Researcher: A glutamate sits on a helix of the sulfurtransferase complex subunit TusB, its charge surrounded by leucine and isoleucine side chains. That site is the target for an antibody Fv.

Target sequence: MGVLHLVSRSPGESLALAQCLERAGASDAVLLLEGGVYAAIKDSVLAPKLAGSMQCVTIHALAPDLRARGIAAEEVIAGVVLIEYEGFVELSILHNPIISWS

Starting design: VH: QVQLQESGPGLVKPSETLSLTCAVSGYSISSYKTWGWIRQPPGKGLEWIGSIYYSGVTFYNPSLKSRVTISVDTSKNQFSLKLSSVTAADTAVYYCAGGKRLNTLFDNWGQGTLVTVSS VL: QSVLTQPPSVSAAPGQKVTISCSGSSSNIGYNQVSWYQQLPGTAPKKLIYDNSNRPSGIPDRFSGSKSGTSATLGITGLQTGDEADYYCGTILNISNKVFGGGTKLEIK

Numbering is sequential along each chain. H: and L: mark the heavy and light chains, and unprefixed residues belong to the target. How does the Fv sit?

Modeller: That glutamate is Glu90, which hydrogen-bonds to L:Ile95 and L:Ser96. Heavy CDR2 covers Ile93 and Leu94 on the same helix, while L:Tyr31 and H:Asn103 reach neighbouring strands. Every structure and outcome here comes from computer prediction, with no laboratory measurement behind it. Each mutant is built on the running best and compared with it.

Researcher: What does L:Gly30 to Glu do? The glycine, in light CDR1, has no consistent target contact.

Modeller: The mutant ranks better and becomes the running best. The glutamate lands near Glu74, a like charge, so the contacts do not explain the gain.

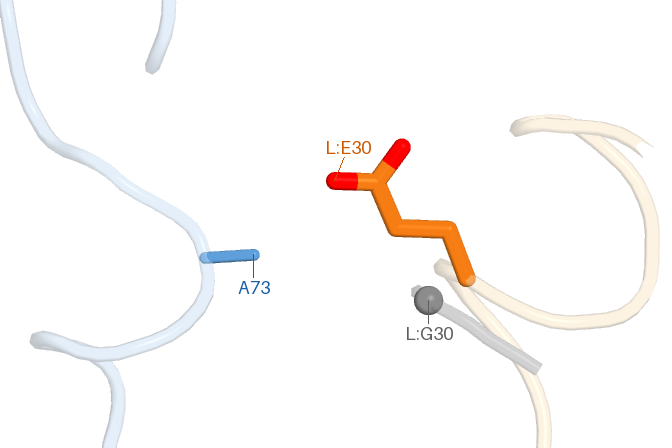
L:Gly30 to Glu near Ala73, with the old side chain gray, the new one orange and target residues blue. The close-ups each come from a single predicted structure, whose polar contacts are dashed; only those that persist from model to model count as bonds in the text.

Researcher: And H:Tyr54 to Gln, in heavy CDR2, where the tyrosine only grazes Ser27?

Modeller: Predicted binding is much stronger, and the mutation stays. Glutamine makes no lasting contact, but H:Asn103 now reaches Thr58. Removing a bulky, underused ring may let the heavy chain settle more closely.

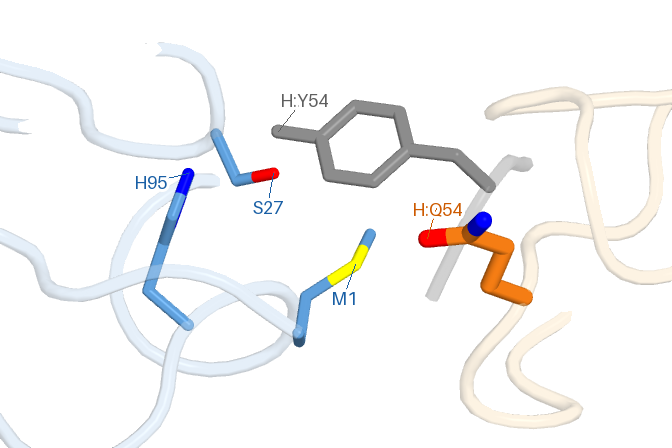
H:Tyr54 to Gln, with Met1, Ser27 and His95.

Researcher: What about H:Phe59 to Tyr with L:Glu30 to Ser? The phenylalanine rests against Glu90 and Leu94, and the glutamate now lies against Ala73.

Modeller: The pair ranks far worse. Tyrosine only skims those helix residues, serine makes no regular contact, and L:Ile95 loses its backbone hydrogen bond to Glu90, though L:Gln33 gains Gly79. The added hydroxyl may disturb the fit, but either mutation could be responsible.

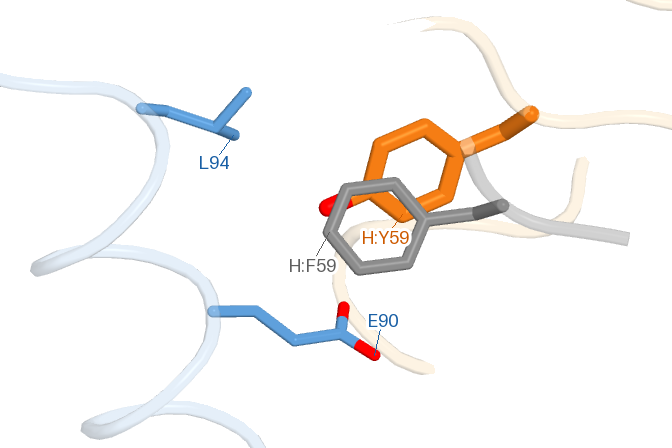
H:Phe59 to Tyr, with Glu90 and Leu94.

Researcher: Take H:Leu102 to Tyr with L:Ile95 to Pro, both in CDR3 loops. The leucine brushes Thr58, His60, Leu91, Leu94 and His95. The isoleucine contacts Gly87, Glu90 and Leu91, and its backbone bonds to Glu90.

Modeller: This mutant underperforms badly in silico, and no reliable complex emerges. Proline lacks a backbone NH to donate, and tyrosine may crowd the interface; their effects cannot be separated.

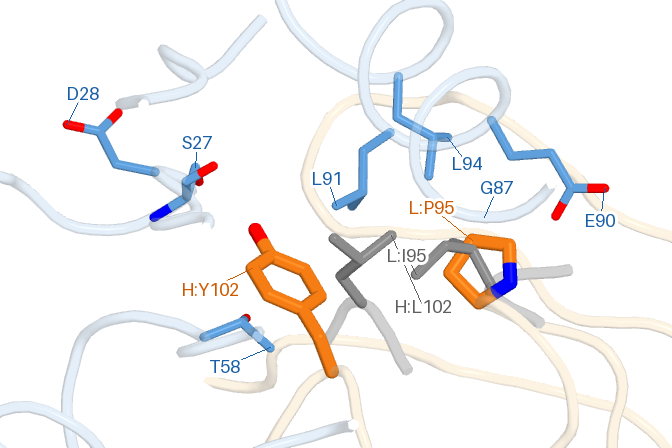
H:Leu102 to Tyr and L:Ile95 to Pro, with Thr58, Glu90, Leu91 and Leu94.

Researcher: How does L:Tyr31 to Thr fare? The tyrosine lies against Ala63, Leu82 and Glu84, hydrogen-bonds to Arg67 and Glu84, and pairs backbone to backbone with Leu82.

Modeller: Predicted binding is far weaker, with the Fv's placement uncertain. Threonine is probably too short to fill the space the ring occupies.

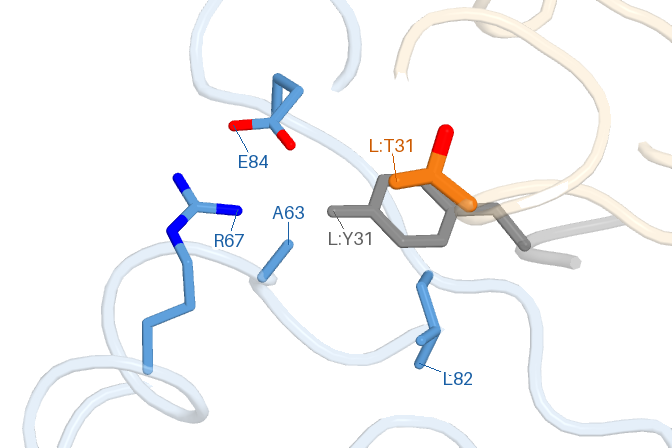
L:Tyr31 to Thr, with Ala63, Arg67, Leu82 and Glu84.

Researcher: Consider H:Gln54 to Asn with H:Ser55 to Asn. The glutamine has no settled contact, and the serine just reaches Leu94.

Modeller: Together they outperform the running best in silico and are carried forward. H:Asn54 hydrogen-bonds to the Met1 backbone and H:Asn55 to the Leu94 backbone, while H:Leu102 gains Met1. Short amides seem to suit this exposed main chain, though neither earns the credit alone.

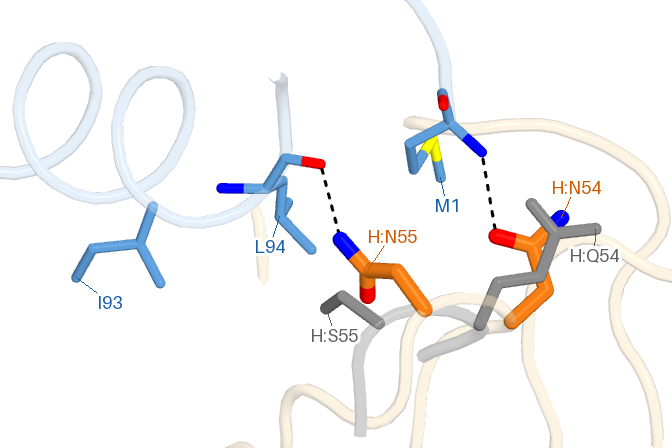
H:Gln54 to Asn and H:Ser55 to Asn, with Met1, Ile93 and Leu94.

Researcher: What of H:Lys33 to Ser with L:Tyr31 to Glu? The lysine, in heavy CDR1, touches Met1 and hydrogen-bonds to Ser27; the tyrosine sits among Ala63, Arg67, Leu82 and Glu84.

Modeller: They rank far worse, without a dependable bound structure. Glutamate removes the ring and brings negative charge toward Glu84, which could be enough, so the lysine's importance remains unclear.

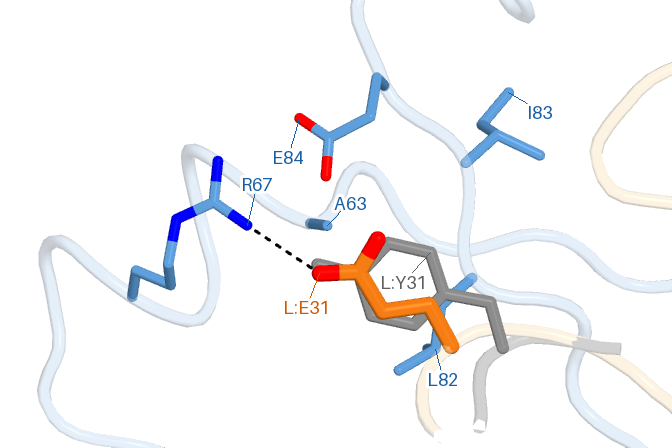
L:Tyr31 to Glu, with Ala63, Arg67, Leu82 and Glu84.

Researcher: And H:Phe59 to Val with L:Tyr31 to Gly? One ring covers Glu90 and Leu94, the other Ala63, Leu82 and Glu84.

Modeller: Predicted binding is much weaker, and the docking is unresolved. Both chains give up aromatic surface, probably leaving gaps, but the loss cannot be apportioned.

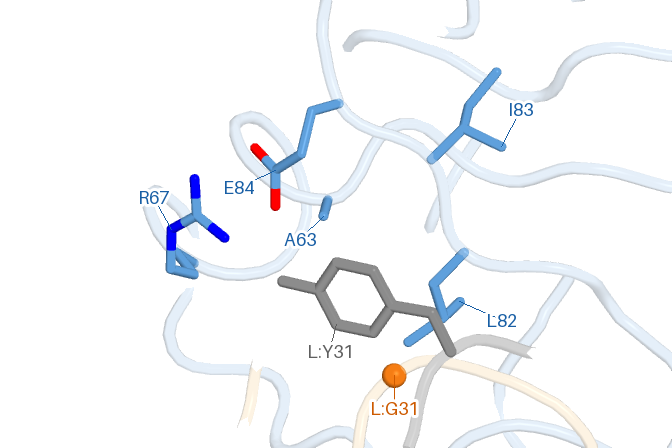
L:Tyr31 to Gly, with Ala63, Arg67, Leu82 and Glu84.

Researcher: In light CDR3, L:Asn94 leans on Glu86 and Gly87. What does L:Asn94 to Pro do?

Modeller: It ranks far worse. Proline still meets the helix, at Gly87 and Glu90, but H:Asn54 and H:Leu102 lose their links to Met1, and other heavy-chain hydrogen bonds rearrange. A stiffer loop may tilt the whole Fv.

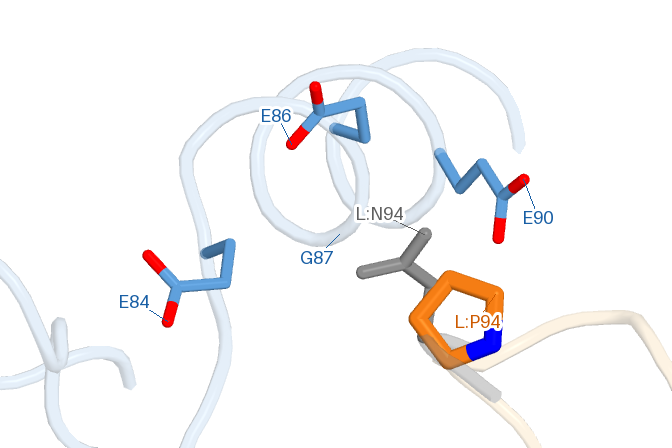
L:Asn94 to Pro, with Glu86, Gly87 and Glu90.

Researcher: How about H:Phe59 to His with L:Asn94 to Asp? The old residues contact Glu90 and Leu94, and Glu86 and Gly87, respectively.

Modeller: The mutant underperforms by a wide margin in silico and has no trustworthy pose. Aspartate could be repelled by Glu86 and Glu90, and histidine is a more polar partner for Leu94. Either might account for it.

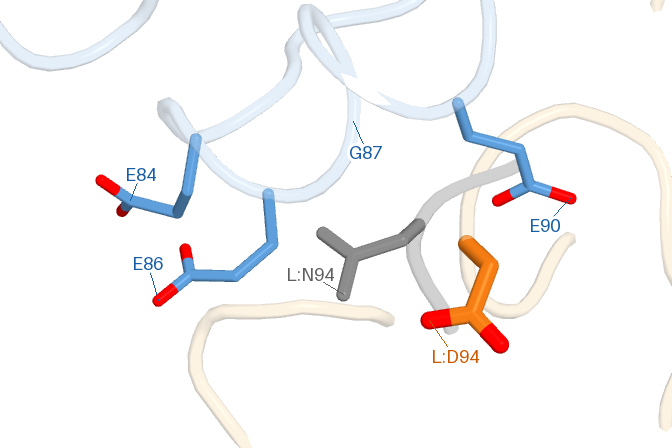
L:Asn94 to Asp, with Glu84, Glu86, Gly87 and Glu90.

Researcher: What happens with L:Ile92 to Phe and L:Asn94 to Ser? The isoleucine has no regular target contact, and the asparagine is still against Glu86 and Gly87.

Modeller: Predicted binding is stronger, and both join the running best. Serine hydrogen-bonds to Glu90, and L:Ile95 picks up Ile83. A small hydroxyl plausibly suits that carboxylate, although the phenylalanine, with no firm contact of its own, may help by shaping the loop.

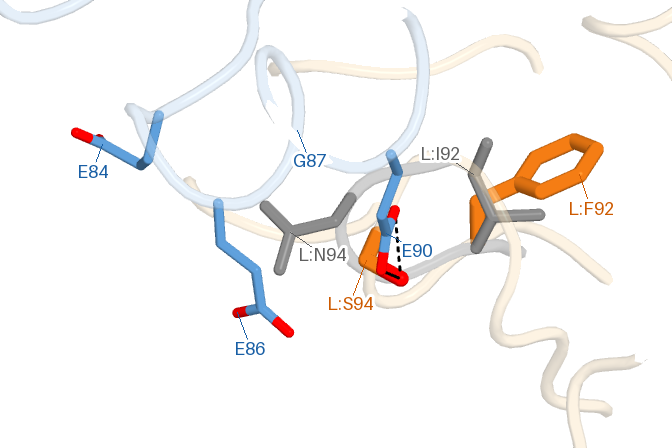
L:Asn94 to Ser and L:Ile92 to Phe, with Glu86, Gly87 and Glu90.

Researcher: Then L:Ser94 to Arg, at the position now bonded to Glu90?

Modeller: It ranks about the same, so serine stays. Arginine forms a salt bridge with Glu90 and touches Glu86, but H:Phe59 loses Glu90, and L:Ile95 loses Ile83 and Gly87. The charge pairing seems to be offset by looser packing.

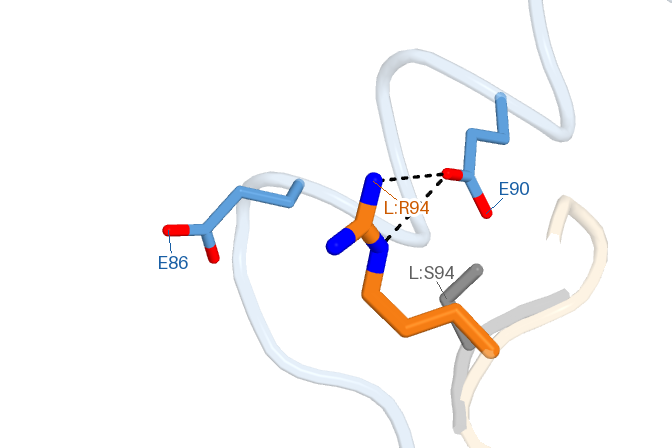
L:Ser94 to Arg, with Glu86 and Glu90.

Researcher: H:Tyr53, in heavy CDR2, lies against Leu94. What about H:Tyr53 to Leu?

Modeller: Predicted binding is far weaker, with no well-defined complex. Hydrophobicity alone is apparently insufficient; the flat ring may cover Leu94 or brace the loop in a way leucine cannot.

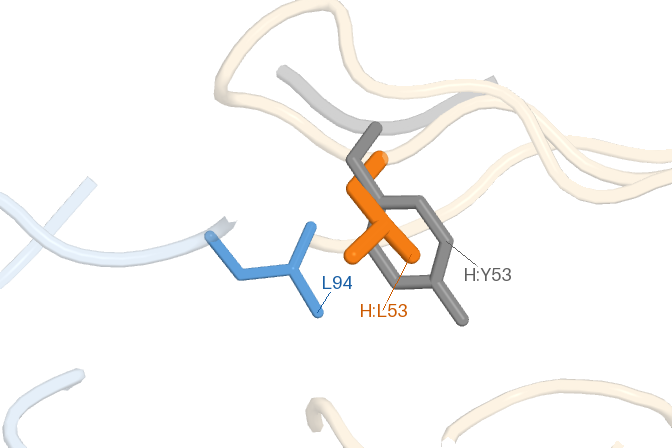
H:Tyr53 to Leu, overlaid on the running best's pose, with Leu94.

Researcher: And H:Phe59 to Tyr with H:Leu102 to Glu? The phenylalanine contacts Glu90 and Leu94, while the leucine lightly meets Thr58, His60, Leu91, Leu94 and His95.

Modeller: The pair ranks worse. Tyrosine only grazes Ile93 and Leu94, and glutamate's contacts are faint. H:Lys33 and L:Gln33 gain hydrogen bonds, but L:Ser94 and the L:Ser96 backbone lose theirs to Glu90. Both mutants with this tyrosine loosen the hold on Glu90, which casts suspicion on it without isolating it.

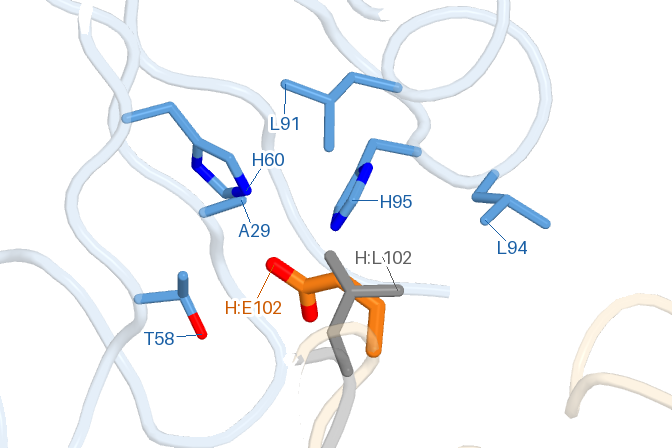
H:Leu102 to Glu, with Thr58, His60, Leu91 and His95.

Researcher: What follows from H:Asn55 to Phe with L:Asn32 to Ile? H:Asn55 now touches Met1 and bonds to the Ile93 backbone; L:Asn32 brushes Val81.

Modeller: This mutant underperforms heavily in silico, its pose uncertain. Phenylalanine cannot make that side-chain hydrogen bond, and isoleucine might distort the loop beside L:Tyr31. Neither explanation is tested alone.

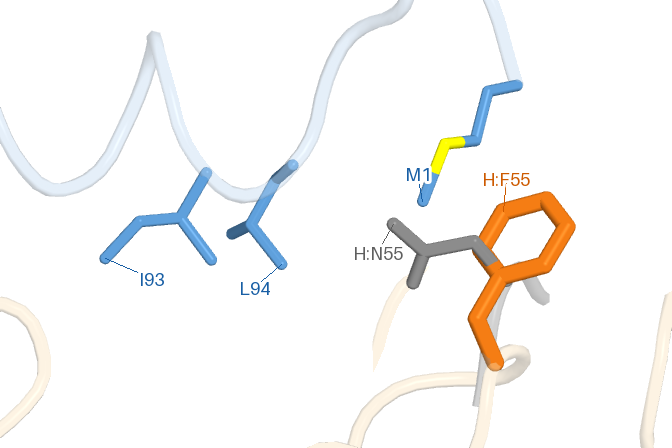
H:Asn55 to Phe, with Met1, Ile93 and Leu94.

Researcher: Consider H:Arg101 to Met with L:Tyr31 to Trp. The arginine, in heavy CDR3, skims Met54; the tyrosine has its ring contacts and its bonds to Arg67, Leu82 and Glu84.

Modeller: Predicted binding is essentially unchanged, and neither is kept. Tryptophan retains Ala63, Leu82, Glu84 and the backbone pairing, without the hydrogen bonds to Arg67 and Glu84. Methionine meets Cys56 and H:Lys33 bonds to His95, while bonds from H:Asn103 and L:Ser94 disappear. Aromatic bulk seems to matter more than the hydroxyl, unless methionine is compensating.

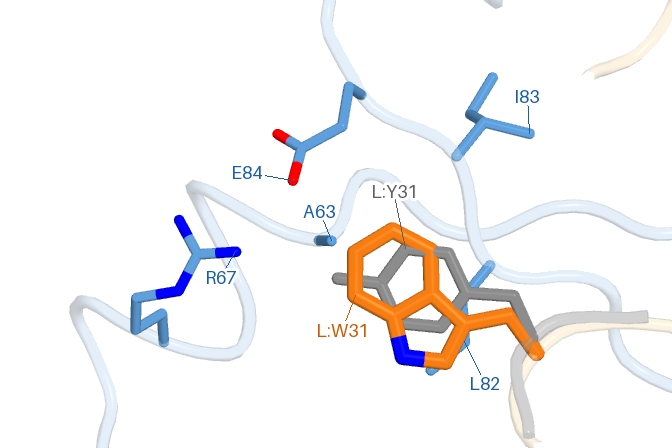
L:Tyr31 to Trp, with Ala63, Arg67, Leu82 and Glu84.

Researcher: How do H:Asn54 to His and L:Ser94 to Asn compare? The old residues touch Met1 and hydrogen-bond to Glu90, respectively.

Modeller: They rank worse. Histidine keeps Met1, but asparagine meets Glu90 without a hydrogen bond. H:Asn103 also lets go of His60 and Val81, and H:Phe59 of Glu90. That fits a preference for serine over asparagine, although histidine may share the cost.

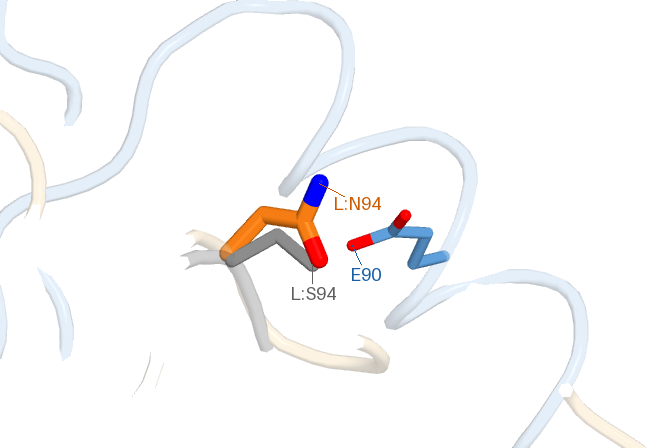
L:Ser94 to Asn, with Glu90.

Researcher: And L:Ile95 to Asn? The isoleucine nestles among Ile83, Gly87, Glu90 and Leu91, its backbone bonded to Glu90.

Modeller: Predicted binding is far weaker, and the Fv cannot be placed reliably. A polar amide of similar size probably suits this largely nonpolar hollow poorly.

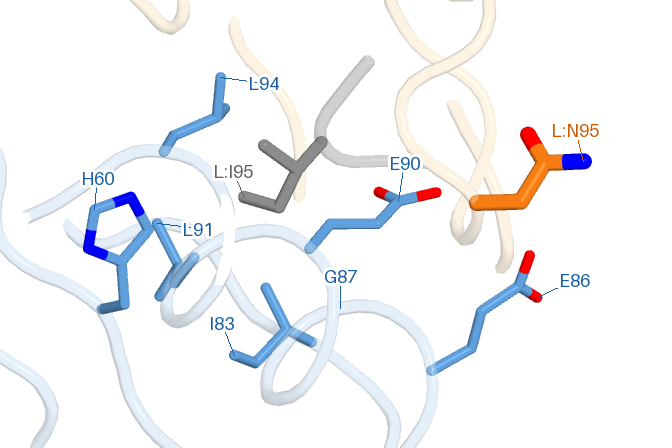
L:Ile95 to Asn, overlaid on the running best's pose, with Ile83, Gly87, Glu90 and Leu91.

Researcher: Which design is best overall?

Modeller: The one carrying H:Tyr54 to Asn, H:Ser55 to Asn, L:Gly30 to Glu, L:Ile92 to Phe and L:Asn94 to Ser. It ranks far better than the start, with a confidently predicted interface.

Its sequence: VH: QVQLQESGPGLVKPSETLSLTCAVSGYSISSYKTWGWIRQPPGKGLEWIGSIYNNGVTFYNPSLKSRVTISVDTSKNQFSLKLSSVTAADTAVYYCAGGKRLNTLFDNWGQGTLVTVSS VL: QSVLTQPPSVSAAPGQKVTISCSGSSSNIEYNQVSWYQQLPGTAPKKLIYDNSNRPSGIPDRFSGSKSGTSATLGITGLQTGDEADYYCGTFLSISNKVFGGGTKLEIK

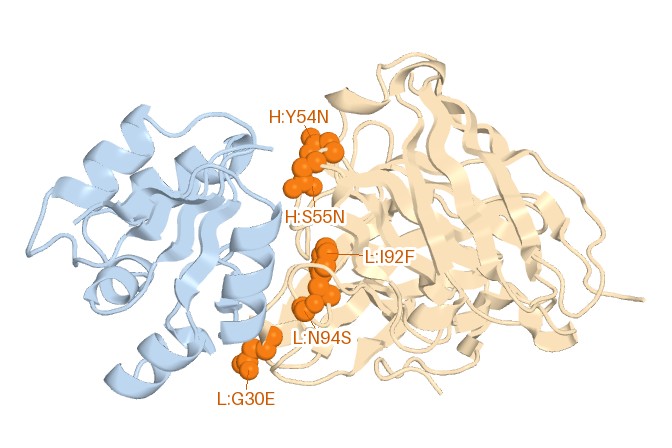
The whole final complex, target pale blue and binder pale orange, with side chains that differ from the start as orange spheres.

Researcher: What does this target want from a binder?

Modeller: The predictions favor a large aromatic at L:31, backbone-paired with Leu82, and a nonpolar side chain at L:95, between Ile83 and Leu91. They favor H:Tyr53 against Leu94, probably with H:Phe59, though that residue is only changed alongside others. Glu90 is best served by hydrogen-bond partners along light CDR3, including serines at L:94 and L:96; arginine at L:94 brings no net gain. At the rim, the preferred design has short amides at H:54 and H:55, near Met1 and the helix backbone, and glutamate at L:30.

The predictions disfavor shrinking L:Tyr31, making L:Ile95 polar, trading H:Tyr53 for leucine, keeping tyrosine at H:54 and putting proline at L:94. On less direct evidence, they also argue against acidic side chains facing Glu84, Glu86 or Glu90.